Biochemist: The target is the GIY-YIG domain of UvrABC system protein C from Methanococcoides burtonii.

Target sequence: ELPGVYLMKDISDNIIYIGKAKSLKKRVSQYFQSSKNHSSKTRAMVRKIADVDYIVTESEVAALILEANLVKKNRPHYNI

Starting nanobody, numbered sequentially along the chain: DVQLQASGGGSVQAGGSLRLSCVASQNILNILVAGWYRQVPGSQRERVALIKGDRIAYAGSVEGRFTISRDNAKNSIYLQMNNLKPEDSAVYYCRALSPYLYWGQGTQVTVSS

The two are predicted to dock like this:
Amino acid sequence: ELPGVYLMKDISDNIIYIGKAKSLKKRVSQYFQSSKNHSSKTRAMVRKIADVDYIVTESEVAALILEANLVKKNRPHYNI
Amino acid sequence: DVQLQASGGGSVQAGGSLRLSCVASQNILNILVAGWYRQVPGSQRERVALIKGDRIAYAGSVEGRFTISRDNAKNSIYLQMNNLKPEDSAVYYCRALSPYLYWGQGTQVTVSS
């Protein structure tokens, strides 16, 4: 229900994926649902997730811009 | 929703020990990752210890002194803190990923020299 950016981190505190959502809680929970709905790459990433950080933004547009900047800066393994 | 209740903070002399406890309001068996973080005023919250299944990670500054453990039957996560130093003074928070991210209320730890 809150828009923003989420940062998936592994147990070593490395950022492994950055994404945006219009509802952060809903989007993050979808990653932990049945593997039937996930690609092999997504399943591999989910097994590595040890932490998630959130940045709430004012709007979906702000989330899009922030996500793009953070991906460029951090170049996480599971982002294209 | 999972609610987390942290306790066990207090004041101790340097070299002392404290045991922090975090009790989940729901069945902890569905918690994917549990952990402890701490925050000193004016700084961001920092990871202290995490447990995910059989894997445990500690911050370097606490390794060898702190031990995280988990009791699924009691829906509890513990942090045993030994050989405390003044730089360990902070508000300590427990955190769970299940599958949403949940924080407990903080518990103050103060270590005097």

Structural biologist: Every structure and binding outcome here is a computational prediction, not a measurement.

Biochemist: Predict the consequence of the nanobody changes R55E and L101A for target engagement.

Structural biologist: Probably stronger engagement, so this candidate becomes the baseline. The starting nanobody has no reliable modelled placement, leaving no old contacts to compare. Now A101 in CDR3 rests against target Y54 and hydrogen-bonds to it through its own backbone, while E55 in CDR2 makes no lasting contact. The smaller alanine may let the loop approach, but either change could be responsible.

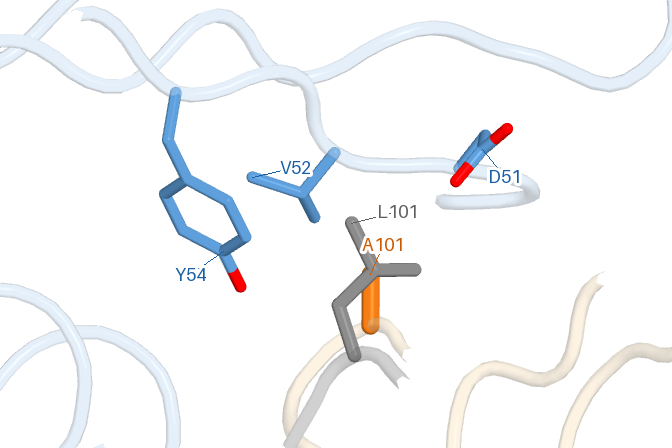
L101A beside target D51, V52 and Y54, with the old side chain gray, the new one orange and target residues blue. Throughout, dashed lines are the polar contacts of just the one model drawn; some don't hold up in repeat predictions, and the text doesn't count them.

Biochemist: Is a candidate with V33A and P99D expected to keep, gain or lose binding?

Structural biologist: Likely to gain a great deal, and both changes carry forward. A33 in CDR1 meets target A50 as valine does. In CDR3, proline lies against target S29 and F32, whereas aspartate only grazes them and V28. The added contacts come from binder K52, which now reaches target K48, I49 and A50. A smaller residue at 33 or a freer backbone at 99 may let the nanobody settle differently.

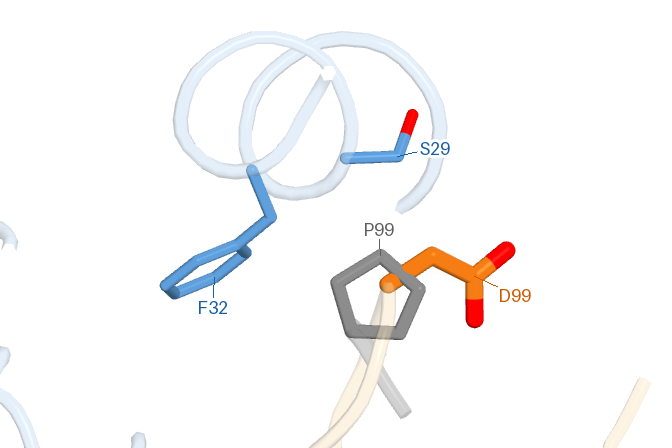
P99D with target S29 and F32.

Biochemist: Any binding benefit from L32I, A34I and Y100F together?

Structural biologist: Yes, a predicted benefit, and all three join the baseline. In CDR1, I32 keeps leucine's contact with target F32, and position 34 still has no stable contact. F100 retains tyrosine's contacts with target K25, V28 and Y54 and adds L24, while binder L97 gains target D51. Dropping the hydroxyl plausibly suits this largely nonpolar patch, though the effect isn't isolated.

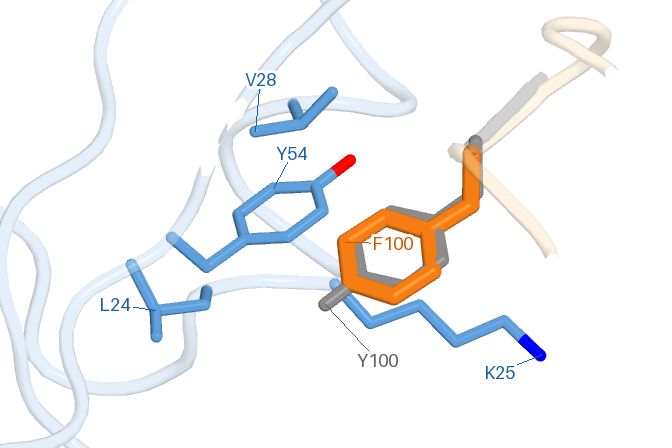
Y100F with target L24, K25, V28 and Y54.

Biochemist: With D99Y and F100M, does the nanobody still hold onto the target as well?

Structural biologist: No, it is predicted to hold on less well, so the baseline stays. Y99 leans on target F32 and Q33, where aspartate only skims the surface, but M100 loses target L24 and V28. Binder D1 also loses its salt bridge to target K25, and A101 leaves target Y54. Flexible methionine may fill the patch less well than a flat ring.

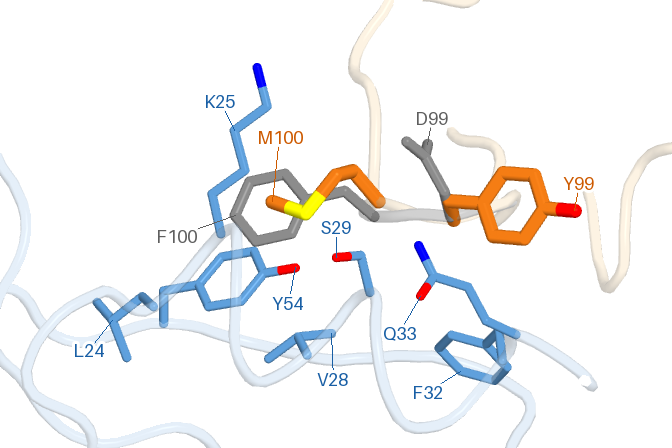
F100M and D99Y with target L24, K25, V28, F32, Q33 and Y54.

Biochemist: Assuming F100R were built, would it beat the baseline at binding?

Structural biologist: Probably not; it would fall short. Arginine gives up target L24, V28 and Y54, and puts a positive charge beside the positive K25. The binder's D1 salt bridge and A101 contacts with target Y54 disappear too. This lone change suggests that position 100 needs a nonpolar side chain, and F100 stays.

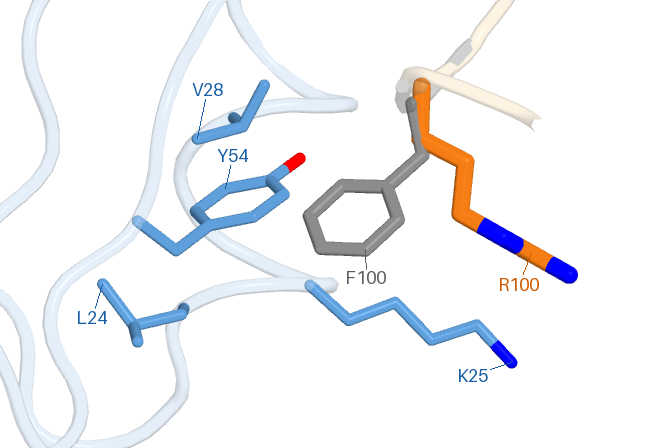
F100R with target L24, K25, V28 and Y54.

Biochemist: What do you predict for engagement with A33V and Y102G?

Structural biologist: Probably much weaker engagement, so neither is kept. V33 still meets target A50, and glycine in CDR3 removes tyrosine's faint contact with target K25. Binder R47 gains a salt bridge to target D51 and F100 reaches target F32, but binder D1, I32 and K52 lose contacts with target K25, F32 and I49, respectively. Valine might shift the fit, or glycine might loosen the loop.

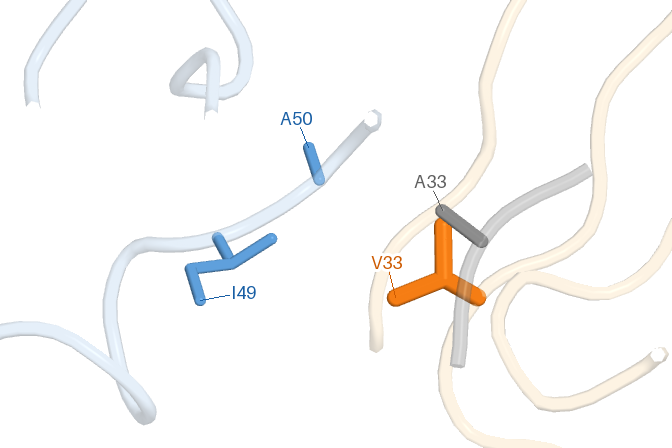
A33V with target I49 and A50.

Biochemist: Should R95K keep, gain or lose binding?

Structural biologist: Likely to gain, and it enters the baseline. Like arginine, this CDR3 lysine lies against target D51, forms salt bridges with D51 and D53, and hydrogen-bonds to the backbone of V52. A positive charge suits that acidic strand. The contacts don't explain lysine's advantage, especially as binder A101 loses its hold on target Y54.

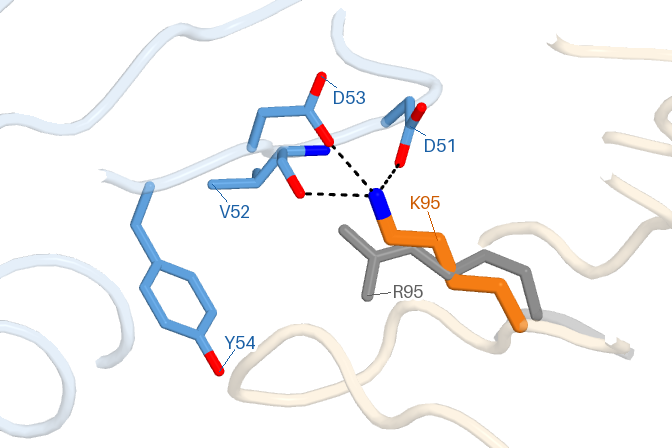
R95K with target D51, V52, D53 and Y54.

Biochemist: Is there a binding benefit from L50R and L97F?

Structural biologist: None. They're a large predicted liability and are dropped. In CDR2, arginine gives up leucine's contact with target A50 but adds salt bridges to D13 and D51 and hydrogen bonds to the D10 and I11 backbone. Binder R47 loses its own bonds to that backbone, so the arginines may compete. F97 adds target V28 and I49 to leucine's F32, A50, D51 and V52, yet binder K52 loses I49. New contacts can come at a neighbour's expense.

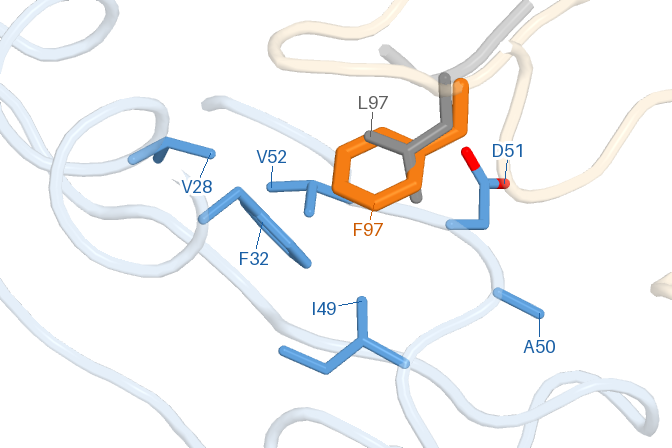
L97F with target V28, F32, I49, A50, D51 and V52.

Biochemist: Does a candidate with I32Y and L50Y hold on as well as the baseline?

Structural biologist: No, its predicted hold is weaker, and the baseline stands. Y32 keeps target F32 and adds a hydrogen bond to the V46 backbone. Y50 keeps target I11 and A50 and adds D51. The contacts don't account for the decline, though the rings may be too bulky.

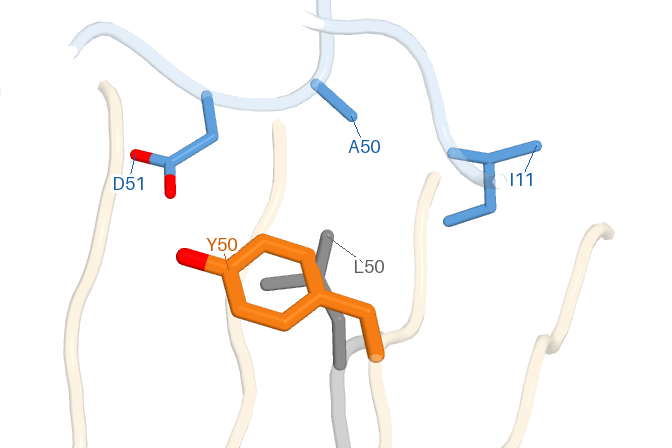
L50Y with target I11, A50 and D51.

Biochemist: Would A57E with L97A beat the baseline?

Structural biologist: Probably not; it would fall far short. E57 in CDR2 still touches target I11, although binder E55 loses its own contact there. A97 merely brushes target A50 and D51, abandoning F32 and V52. I suspect the hollow left by leucine, but an acid beside nonpolar I11 could also cost something.

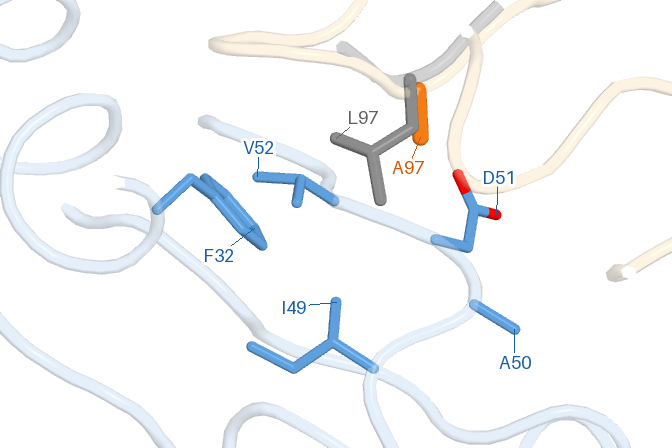
L97A with target F32, I49, A50, D51 and V52.

Biochemist: What would S98V, D99I and F100Y do to engagement?

Structural biologist: Probably weaken it greatly, so all are discarded. V98 only grazes target F32, as serine does. I99 touches target S29 but lacks the backbone hydrogen bond D99 makes to it in the baseline. Y100 loses target L24 and V28, although binder A101 regains its bond to Y54. This fits a preference for phenylalanine without isolating it.

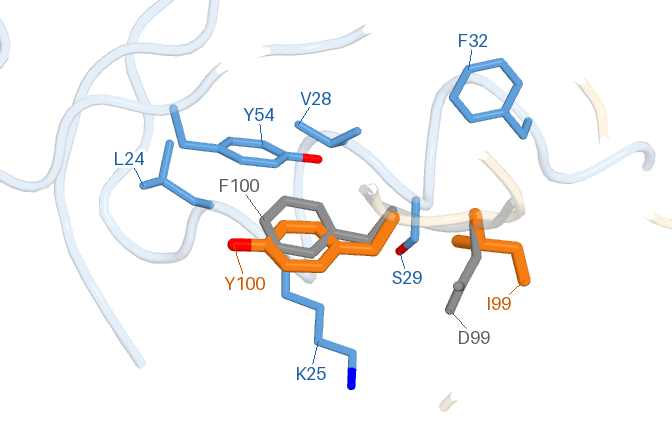
F100Y and D99I with target L24, K25, V28, S29, F32 and Y54.

Biochemist: Do you expect L50Y, D99W and F100L to keep, gain or lose binding?

Structural biologist: Likely to lose it, leaving the baseline in place. Y50 again adds target D51, and W99 trades the S29 backbone bond for contact with target F32 and Q33. L100 touches target K25 and S29 but misses L24, V28 and Y54. The binder's D1 salt bridge and E55 contact also go. Being nonpolar may not be enough at 100 without the right shape.

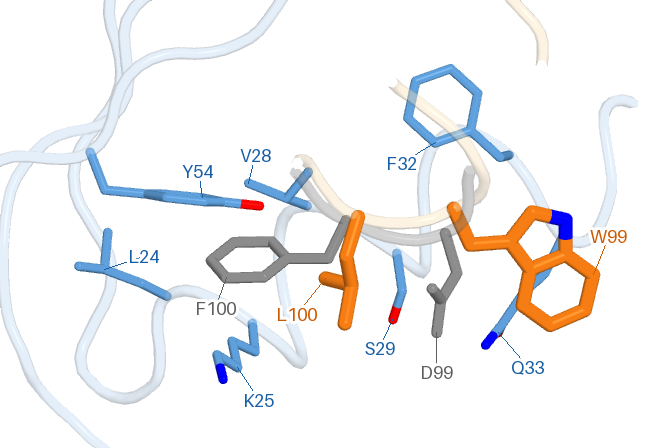
F100L and D99W with target L24, K25, V28, S29, F32, Q33 and Y54.

Biochemist: Any benefit to binding from E55R, K95R and S98K?

Structural biologist: None. The set is a predicted liability and isn't kept. Each position keeps its contacts: 55 with target I11, 95 with the acidic strand, and 98 faintly with target F32. Binder L97 loses target V52, while A101 recovers its bond to Y54. The result agrees with the earlier preference for lysine at 95, though the other changes may contribute.

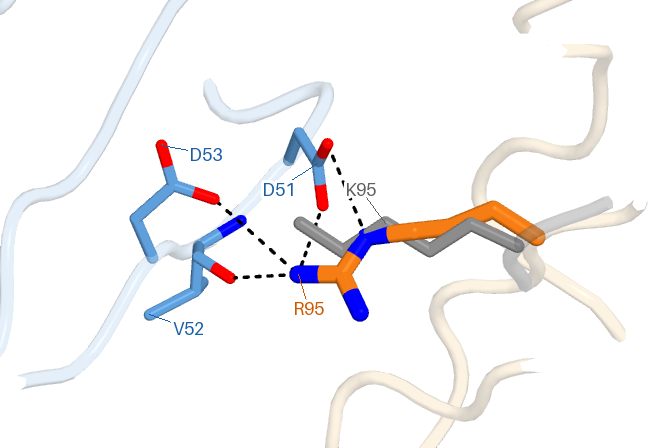
K95R with target D51, V52 and D53.

Biochemist: Does A57S hold onto the target as well as before?

Structural biologist: Yes, about as well in the prediction, so the baseline keeps alanine. Serine preserves the contact with target I11 and adds a hydrogen bond to its backbone. That bond may only repay the cost of taking the hydroxyl out of water.

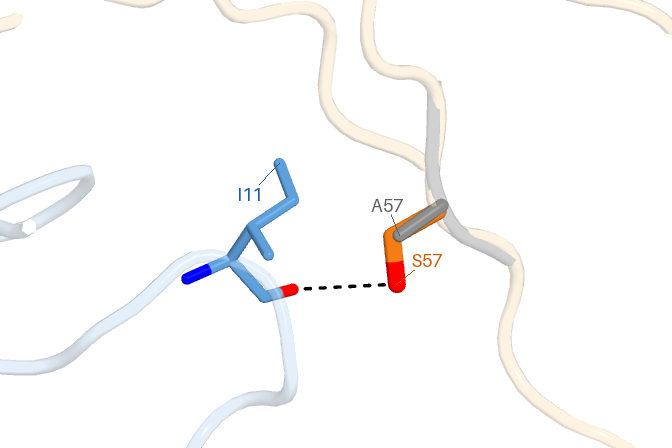
A57S with target I11.

Biochemist: If L97G and D99Q were built together, would they outdo the baseline?

Structural biologist: Probably not; they'd fall far below it. G97 makes backbone hydrogen bonds with target D51 and V52 but has no side chain to cover F32 and A50. Q99 loses the bond to target S29. Binder Y37 gains target D51, while binder I32, K52 and K95 each lose some contact. Backbone bonds seem a poor substitute for leucine's bulk, though glutamine may share the blame.

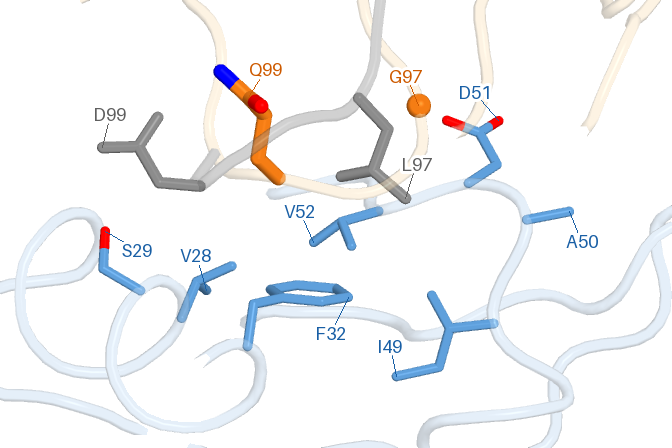
L97G and D99Q with target V28, S29, F32, A50, D51 and V52.

Biochemist: Predict how K95N and D99Q affect engagement.

Structural biologist: Probably far weaker engagement, and neither carries forward. Short, neutral N95 hardly reaches target D51, forfeiting the salt bridges and the V52 backbone bond. Q99 again loses the bond to target S29, and binder F100 slips off target L24, although Y37 gains D51. The missing charge is a plausible cause, but it isn't tested alone.

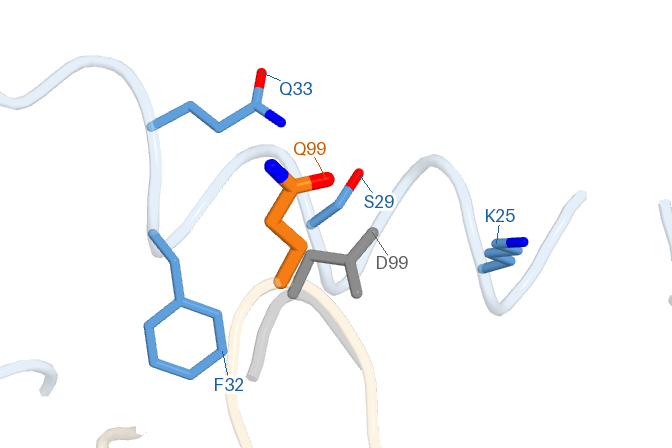
D99Q with target K25, S29, F32 and Q33.

Biochemist: Is binding expected to hold, rise or fall with L50H and A57G?

Structural biologist: Likely to fall sharply, so the baseline remains. H50 swaps leucine's nonpolar contacts with target I11 and A50 for a hydrogen bond to the A50 backbone. G57 loses I11 too, and binder R47 loses its bond to the target D10 backbone. Uncovering I11 from both positions may be what hurts.

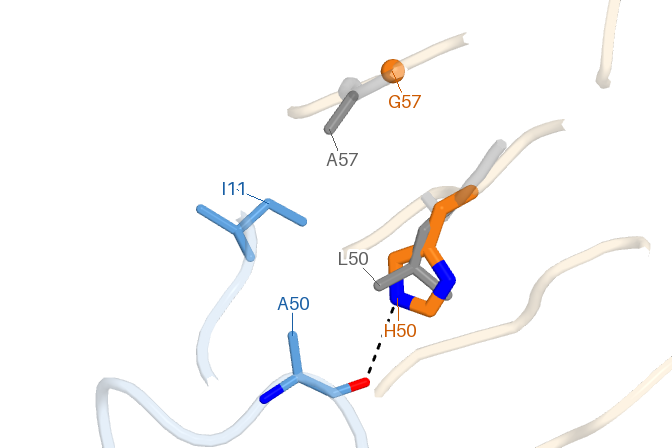
L50H and A57G with target I11 and A50.

Biochemist: Does Y102K offer any binding benefit?

Structural biologist: None. It's a predicted liability, so tyrosine stays. Lysine loses the faint contact with target K25. Binder D99 and A101 gain contacts with target S29 and Y54, but F100 comes away from L24, V28 and Y54. Since glycine here also belongs to a weaker candidate, Y102 may help position the loop despite scarcely touching the target.

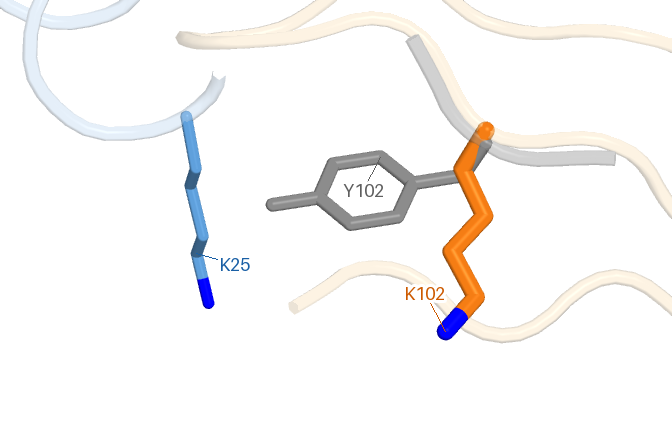
Y102K with target K25.

Biochemist: Which design is best overall?

Structural biologist: The baseline carrying L32I, V33A, A34I, R55E, R95K, P99D, Y100F and L101A. It is predicted to bind far better than the start, with a confidently modelled interface.

Its sequence: DVQLQASGGGSVQAGGSLRLSCVASQNILNIIAIGWYRQVPGSQRERVALIKGDEIAYAGSVEGRFTISRDNAKNSIYLQMNNLKPEDSAVYYCKALSDFAYWGQGTQVTVSS

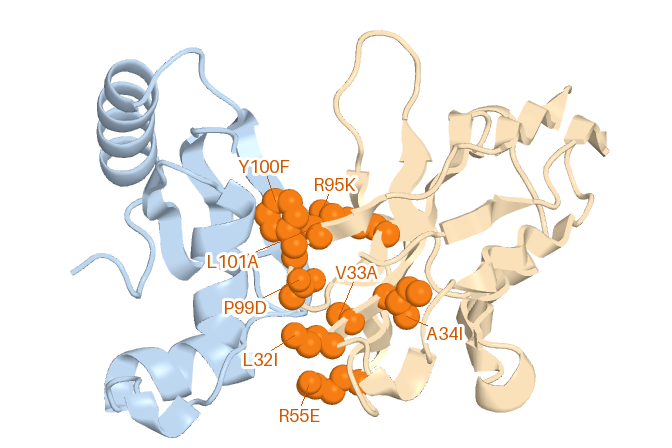
The final complex, with the target pale blue, the binder pale orange and side chains that differ from the start as orange spheres.

Biochemist: What does this target want from a binder?

Structural biologist: In CDR3, the predictions favor lysine at 95 against target D51 and D53, leucine at 97 across target F32, A50 and V52, and phenylalanine at 100 against target L24, K25, V28 and Y54. Around these, they favor keeping D99, whose backbone bonds to target S29, and Y102.

In CDR1 and CDR2, they favor compact nonpolar residues: I32 on target F32, A33 on target A50, and L50 and A57 on target I11, with serine tolerated at 57. Binder K52 bonds to the backbone of target R47 and I49. From the framework, Y37 hydrogen-bonds to target D51, R47 pairs with target D13 and D51, and D1 with target K25.

The clearest things to avoid are arginine at 100 and lysine at 102. Shrinking 97, removing the charge at 95, and putting bulky or polar residues at 50 also look unfavorable, though each appears only alongside other changes. Extra contacts alone don't ensure better predicted binding, particularly when they displace existing ones.